The target is a bacterial 2Fe-2S iron-sulfur cluster-binding protein.

Target sequence: MNADLANQTLGGKVQFEKSGLEASSEGDASLLEIAEASGLTPRHGCRMGICHQCSCRKTSGTVMNRLTGNTSGPGDESIQLCISIPHGPVAIDV

Starting minibinder sequence: SNNALKIIILLRQLKRLKKDFRLMAKHYKYSIRRARRYKRIGYRPKKGSKKYRRYRRDIRRLIYYRAGKRIYRRQKRRLYREIN

A model of the two together, with the target as the first chain:
Amino acid sequence: MNADLANQTLGGKVQFEKSGLEASSEGDASLLEIAEASGLTPRHGCRMGICHQCSCRKTSGTVMNRLTGNTSGPGDESIQLCISIPHGPVAIDV
Amino acid sequence: SNNALKIIILLRQLKRLKKDFRLMAKHYKYSIRRARRYKRIGYRPKKGSKKYRRYRRDIRRLIYYRAGKRIYRRQKRRLYREIN
Repeated sequence: MNADLANQTLGGKVQFEKSGLEASSEGDASLLEIAEASGLTPRHGCRMGICHQCSCRKTSGTVMNRLTGNTSGPGDESIQLCISIPHGPVAIDV
Repeated sequence: SNNALKIIILLRQLKRLKKDFRLMAKHYKYSIRRARRYKRIGYRPKKGSKKYRRYRRDIRRLIYYRAGKRIYRRQKRRLYREIN
């Protein structure tokens, strides 16, 4: 699990590129939770990393997977909003 | 102390996990109910129909719910171990 979450400073500035919104997180909230708190309603289903309804494009920045503790690379890739925690500044196609 | 901080963080993670499971269960509630009924009564809608698409979606959502419950239980056990 994520002993790293218990011992890390997580969060960062989040750019929501399609909506044009920007948010900031200082905790271990997922991108889905941050988007919802910003008034966005991204698609989702299980919230557990299974159904992939919340998958979207991260154009830049690093996220940590809440279930595994693994960090992404800094580049363009598909991520699941419900289990991805910003690890520094990130930009996503939401 | 740092142990107290770790416990507070772990308790927050546990609360978040429980909320996510509750929201998933609520989100899939009617699909789960219908999928369980389909199995009990042997429901077999015609392939290609609108009813067949709903049937397939409900079955898929029950599968997701069962997998999500396994993840929830595993993560909950691990968090309790870390809290001691």

All structures and binding outcomes here are computational estimates, and none has been measured.

What consequence does Y28->M, in the binder's first helix, have for binding? Predicted binding becomes much weaker, so the starting design remains the template, the best design so far and the parent of the next candidate. Tyrosine rests against target G45 and C46 and hydrogen-bonds to the C46 backbone. Methionine keeps only the packing against C46, and binder R16 and F21 lose packing too. The ring and its hydroxyl probably help seat the helix on this target loop.

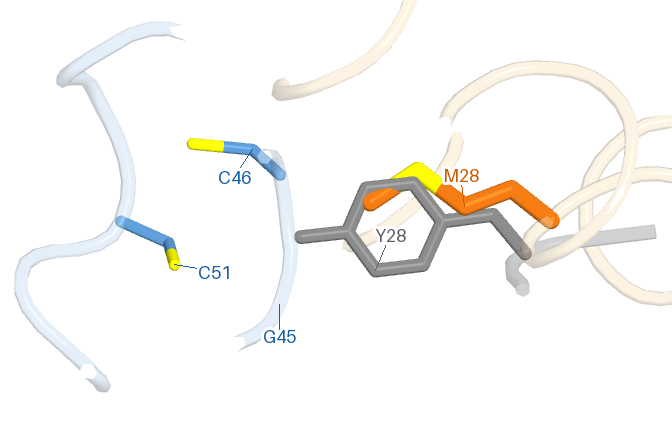
Y28->M beside target G45, C46 and C51, with the old side chain gray, the new one orange and target residues blue. In every panel, a dashed line is a polar contact in that particular model; the text counts only contacts that most of the models share.

Does L23->Q, in the first helix, compromise binding relative to the template? Yes, it is predicted to, and the mutation is dropped. Both side chains lie against target R47, but binder F21 loses its contact with target M48, while binder Q75 gains a hydrogen bond. A nonpolar side chain may better suit the hydrocarbon stretch of the arginine.

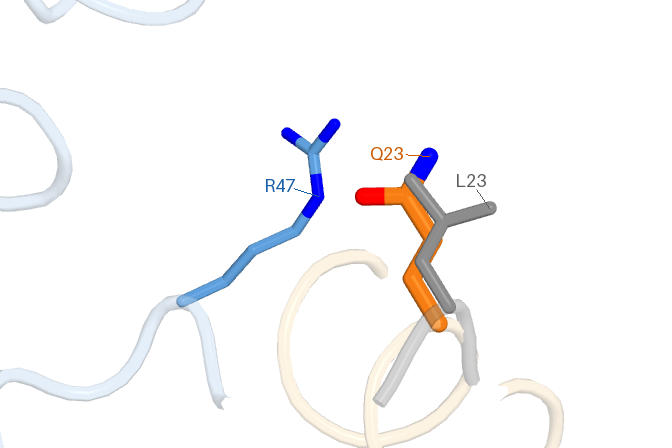
L23->Q next to target R47.

Briefly: H27->R and binding? The prediction improves, and this candidate becomes the template. On the first helix, histidine sits against target G45, whereas the longer arginine reaches target H44 and hydrogen-bonds to its backbone. Binder Q13 also gains hydrogen bonds to target D28 and R66, so the benefit may be spread along the helix.

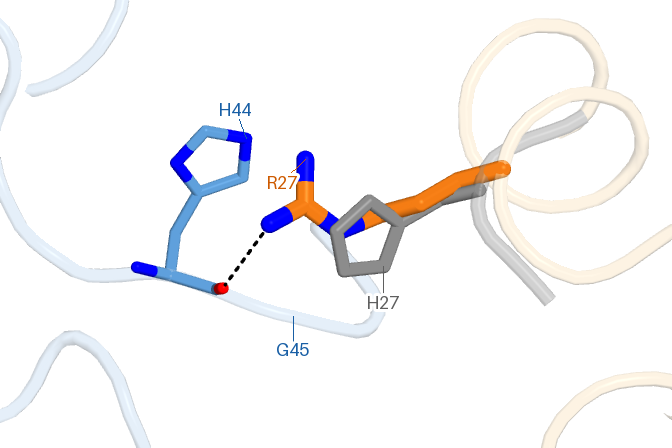
H27->R with target H44 and G45.

What do L23->V and E82->L together do to binding? Predicted binding is essentially unchanged, and neither is kept. Valine preserves the contact with target R47, consistent with a preference for nonpolar packing there. Binder position 82, in the second helix, has no lasting contact with the target as either residue.

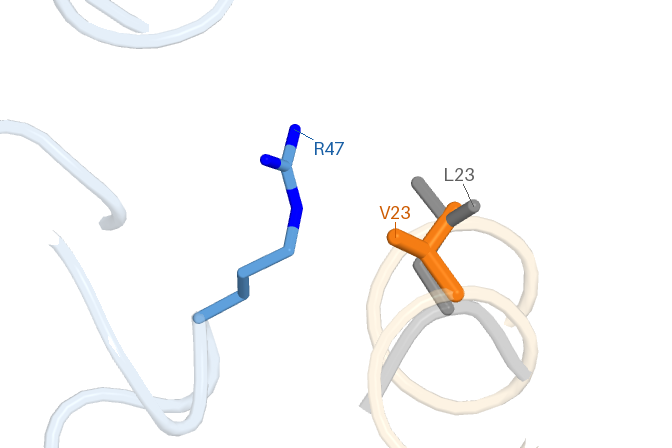
L23->V beside target R47.

Do D20->I and G68->E compromise binding? Yes, severely in the prediction, and the template stays. Binder D20, in the first helix, forms salt bridges with target R47 and R66, while G68, in the second, grazes target M48 and I50. The candidate cannot be placed reliably on the target, so its contacts are unknown. Losing a polar partner for the arginines could be responsible, as could pushing a charge toward nonpolar residues.

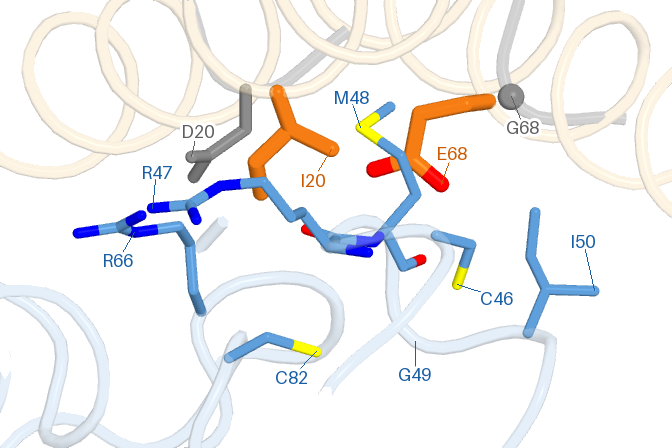
D20->I and G68->E, overlaid on the earlier design's pose, near target R47, M48, I50 and R66.

In short, how do R12->E and I71->P affect binding? They greatly impair predicted binding and are discarded. In the template, first-helix R12 touches target D28, and second-helix I71 nestles against target M48, I50 and L67. Again no dependable arrangement of the complex emerges. Glutamate may repel D28, and proline may distort the helix, but the two effects cannot be separated.

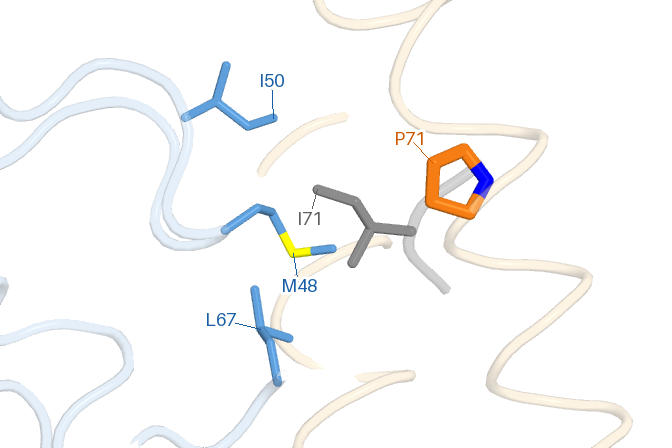
I71->P, superimposed on the earlier design's pose, with target M48, I50 and L67.

What consequence do A67->L and Y72->L, both in the second helix, have for binding? Predicted binding becomes stronger, and both enter the template. The old alanine and tyrosine only brush target I50 and M48, respectively, whereas the leucines pack against them. Binder Y64 also gains contact with target C46. Fuller coverage of this hydrophobic loop is a likely explanation, though neither mutation can take the credit alone.

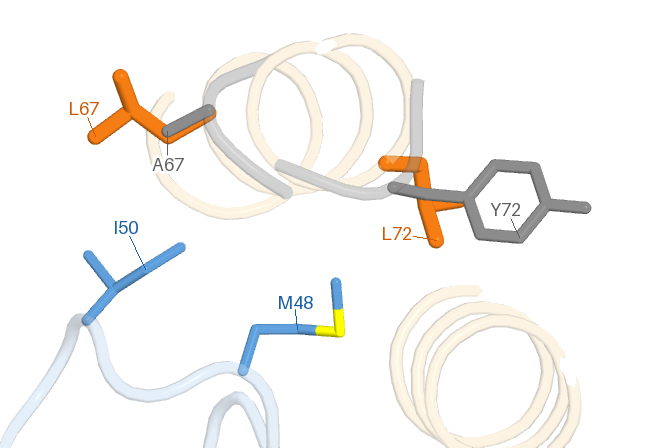
A67->L and Y72->L with target M48 and I50.

Does R12->K compromise binding relative to the template? No, the predictions roughly match, and arginine stays. Lysine lies against target D28 just as arginine does, suggesting that either long, positive side chain suits this acidic neighbour.

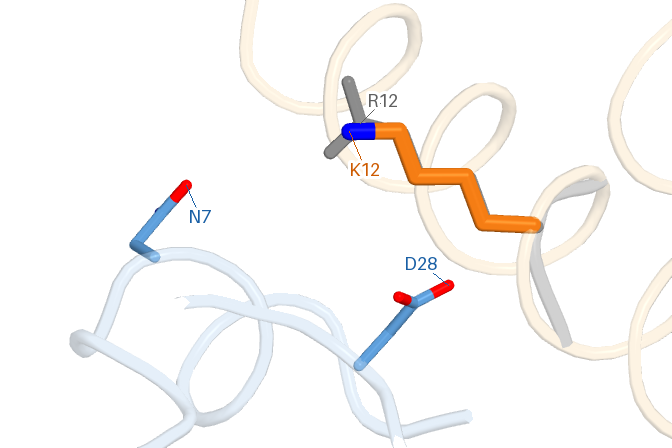
R12->K near target N7 and D28.

Briefly: R16->Q with Y64->L, and binding? The prediction is far worse, so the pair is set aside. First-helix R16 forms salt bridges with target D28 and E33; glutamine offers a hydrogen bond to E33 but neither bridge. Binder Q13 and Y28 also lose hydrogen bonds to the target backbone. In the second helix, leucine retains tyrosine's contacts with target C46, I50 and C51, so suspicion falls on the lost charge, although this pair cannot prove it.

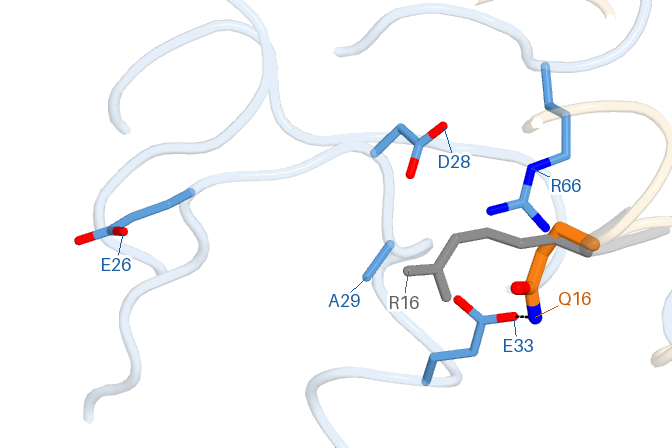
R16->Q among target D28, A29, E33 and R66.

What happens to binding with N2->S and L5->P? It is predicted to stay about the same, and the template is retained. Binder position 2 has no stable target contact either way, and proline gives up the contact of binder L5 with target N7. The beginning of the first helix appears to contribute little, which may be why it tolerates proline.

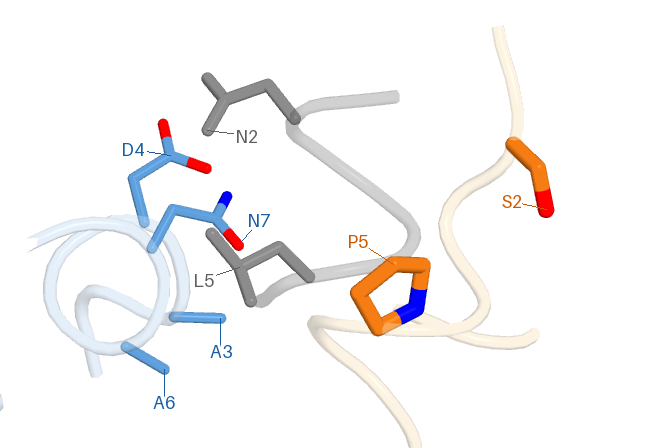
L5->P and N2->S near target A3, D4, A6 and N7.

Does D20->N compromise binding? No, it is a predicted improvement and joins the template. Aspartate pairs with target R47 and R66 but sits close to the negative charge of target E33. Neutral asparagine gives up the salt bridges and hydrogen-bonds to both E33 and R47, while binder R78 gains a bond to the backbone of target T68. Relieving repulsion while staying polar seems to suit this patch of mixed charges.

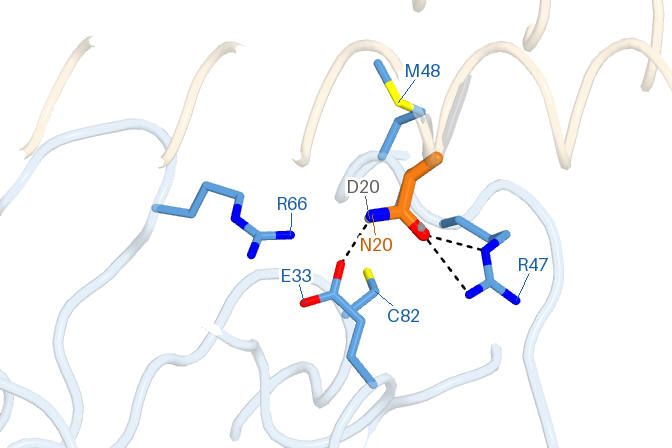
D20->N with target E33, R47, M48 and R66.

N20->P and binding? Much worse, by prediction, so asparagine stays. Proline touches target R47 and M48 but cannot make the amide's hydrogen bonds to E33 and R47. Binder Q13, R16 and L23 also lose contacts, as might be expected if proline disturbs the middle of the helix.

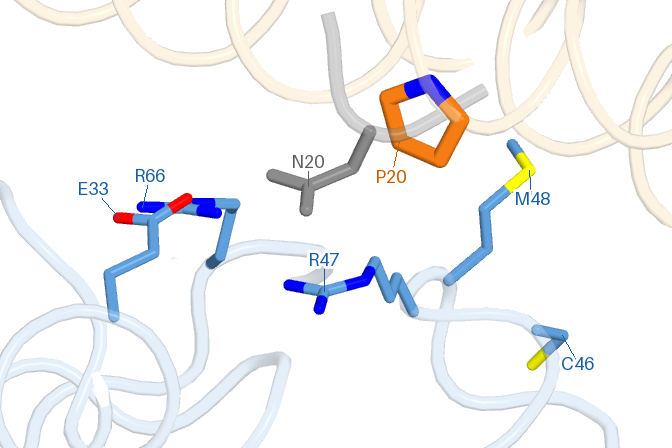
N20->P beside target E33, R47 and M48.

What consequence does I8->S have for binding? Next to none is predicted, and the mutation is not carried forward. Neither side chain at this early first-helix position engages the target steadily. Binder R12 gains a salt bridge with target D28, without a clear overall benefit.

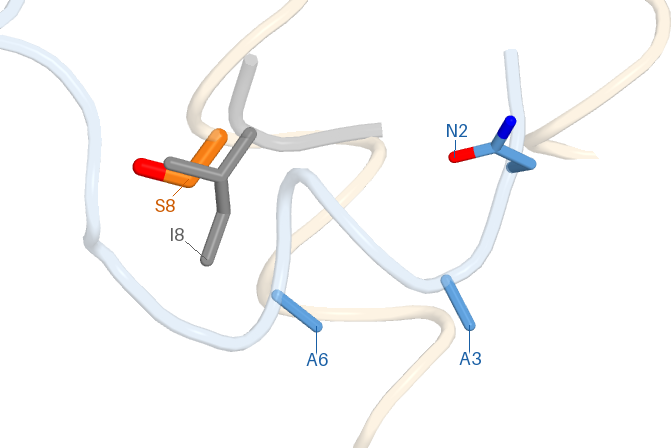
I8->S near target N2, A3 and A6.

Do L17->F and M24->F, in the first helix, compromise binding? Yes, modelled binding weakens, and both are dropped. Position 17 still contacts target M48 and L67, and position 24 still contacts target C46 and M48. However, binder R16 and R27 lose hydrogen bonds to the target backbone, and L23 leaves target R47. One or both rings may be too bulky to let the helix settle closely.

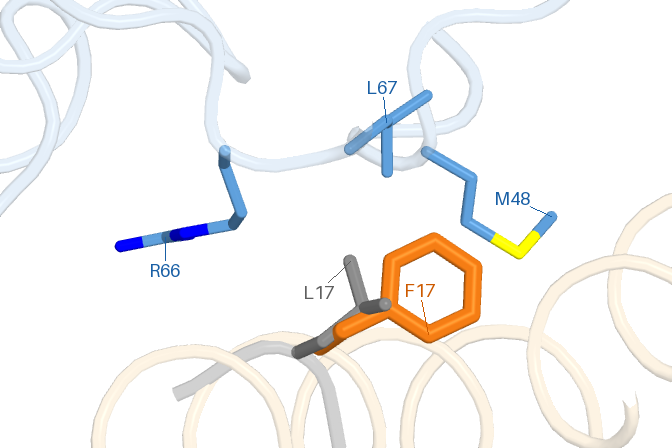
L17->F with target M48, R66 and L67.

Briefly: Q75->N and binding? There is little predicted effect, and the template keeps glutamine. This second-helix residue lies against target L67 and hydrogen-bonds to its backbone, while the shorter asparagine only skims target R66 and L67. The bond may be dispensable, or its loss may be offset by new packing between binder Y28 and target C46.

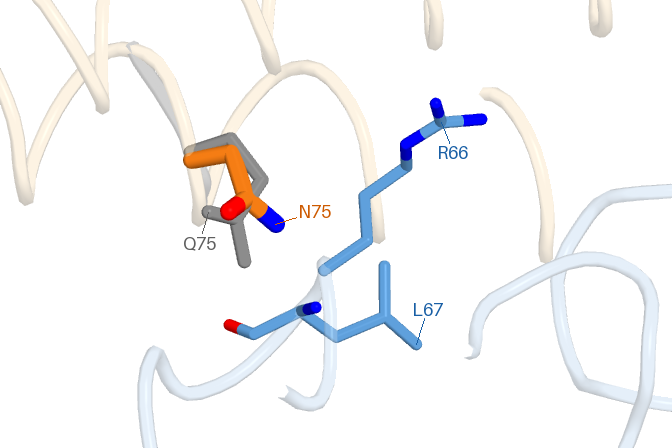
Q75->N beside target R66 and L67.

How does binding respond to F21->L and R78->T? It is predicted to weaken, so neither is adopted. First-helix F21 packs against target M48, which leucine scarcely reaches. Second-helix R78 hydrogen-bonds to the backbone of target L67 and T68, whereas threonine makes no lasting contact. Both mutations shorten a side chain's reach, and either could explain the decline.

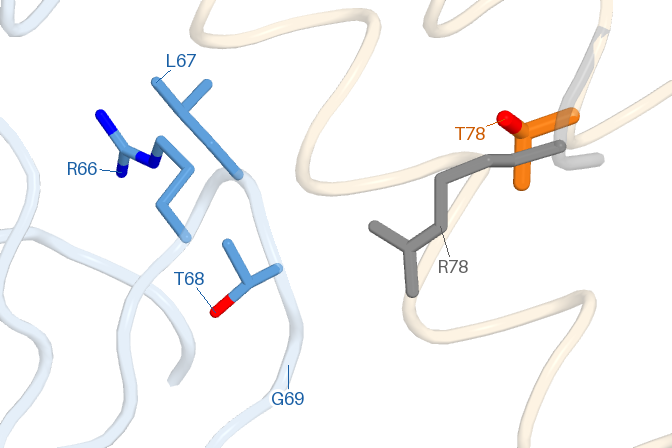
R78->T near target R66, L67, T68 and G69.

Does R78->K compromise binding relative to the template? No, it is computed to be about equal, and arginine remains. Lysine keeps the hydrogen bond to the backbone of target L67 but loses the one to T68. A long, positive hydrogen-bond donor may be enough here.

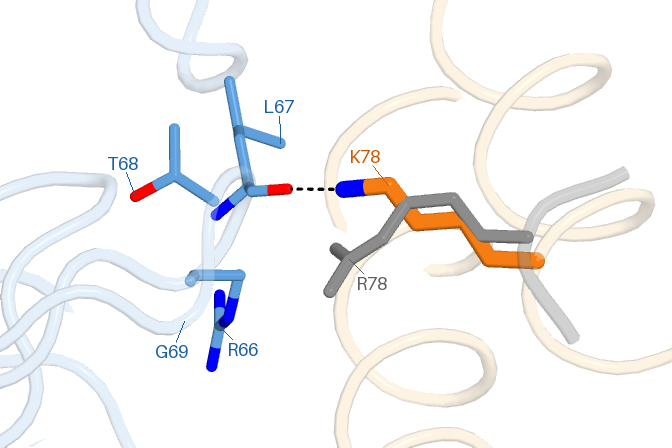
R78->K beside target R66, L67, T68 and G69.

In short, what does Y64->L alone do to binding? It has no appreciable predicted effect, and tyrosine stays. Leucine covers the same target residues, C46, I50 and C51, so the aromatic ring appears unnecessary. This points to R16->Q as the main cause of the earlier pair's large decline, although the template has since acquired D20->N.

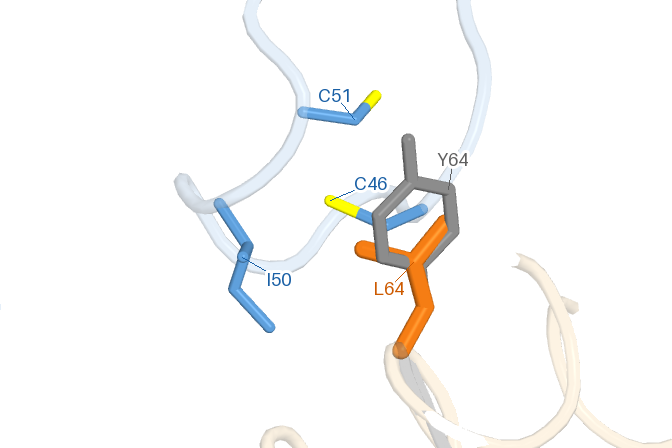
Y64->L with target C46, I50 and C51.

The best design overall carries D20->N, H27->R, A67->L and Y72->L. It is predicted to bind far better than the starting design, with a confidently modelled interface.

Final sequence: SNNALKIIILLRQLKRLKKNFRLMAKRYKYSIRRARRYKRIGYRPKKGSKKYRRYRRDIRRLIYYRLGKRILRRQKRRLYREIN

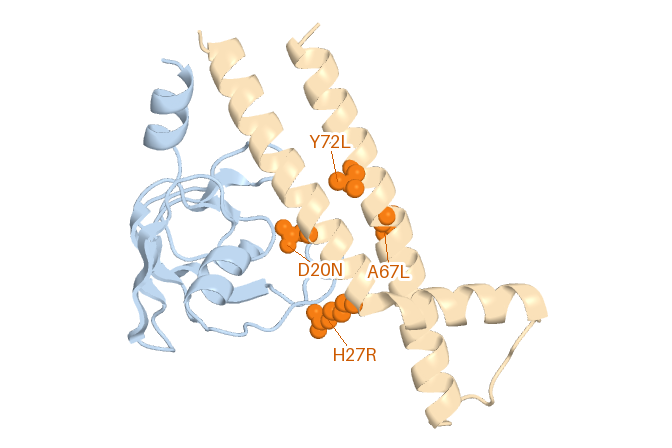
The whole final complex, with the target pale blue, the binder pale orange and the side chains changed from the start as orange spheres.

The predictions favor a binder that surrounds target C46, M48 and I50 with hydrophobic side chains: L17, F21 and M24 from its first helix, and Y64, L67, I71 and L72 from its second. Leucine serves about equally at binder position 64, and leucine or valine suits position 23, against target R47.

Around that core, they favor specific polar partners. Binder R16 bridges target D28 and E33, Q13 bonds to target D28 and R66, and neutral N20 links target E33 and R47. Binder R27 and Y28 hold the backbone of the target's H44 to C46 loop. Arginine or lysine fits binder positions 12 and 78, while positions 2, 5, 8, 75 and 82 tolerate the mutations tried.

The predictions argue against methionine at binder position 28, glutamine at 23, proline at 20 and, probably, removing the charge at 16. Paired mutations give less certain warnings against isoleucine at 20 with glutamate at 68, glutamate at 12 with proline at 71, phenylalanines at 17 and 24, and shorter side chains at 21 and 78.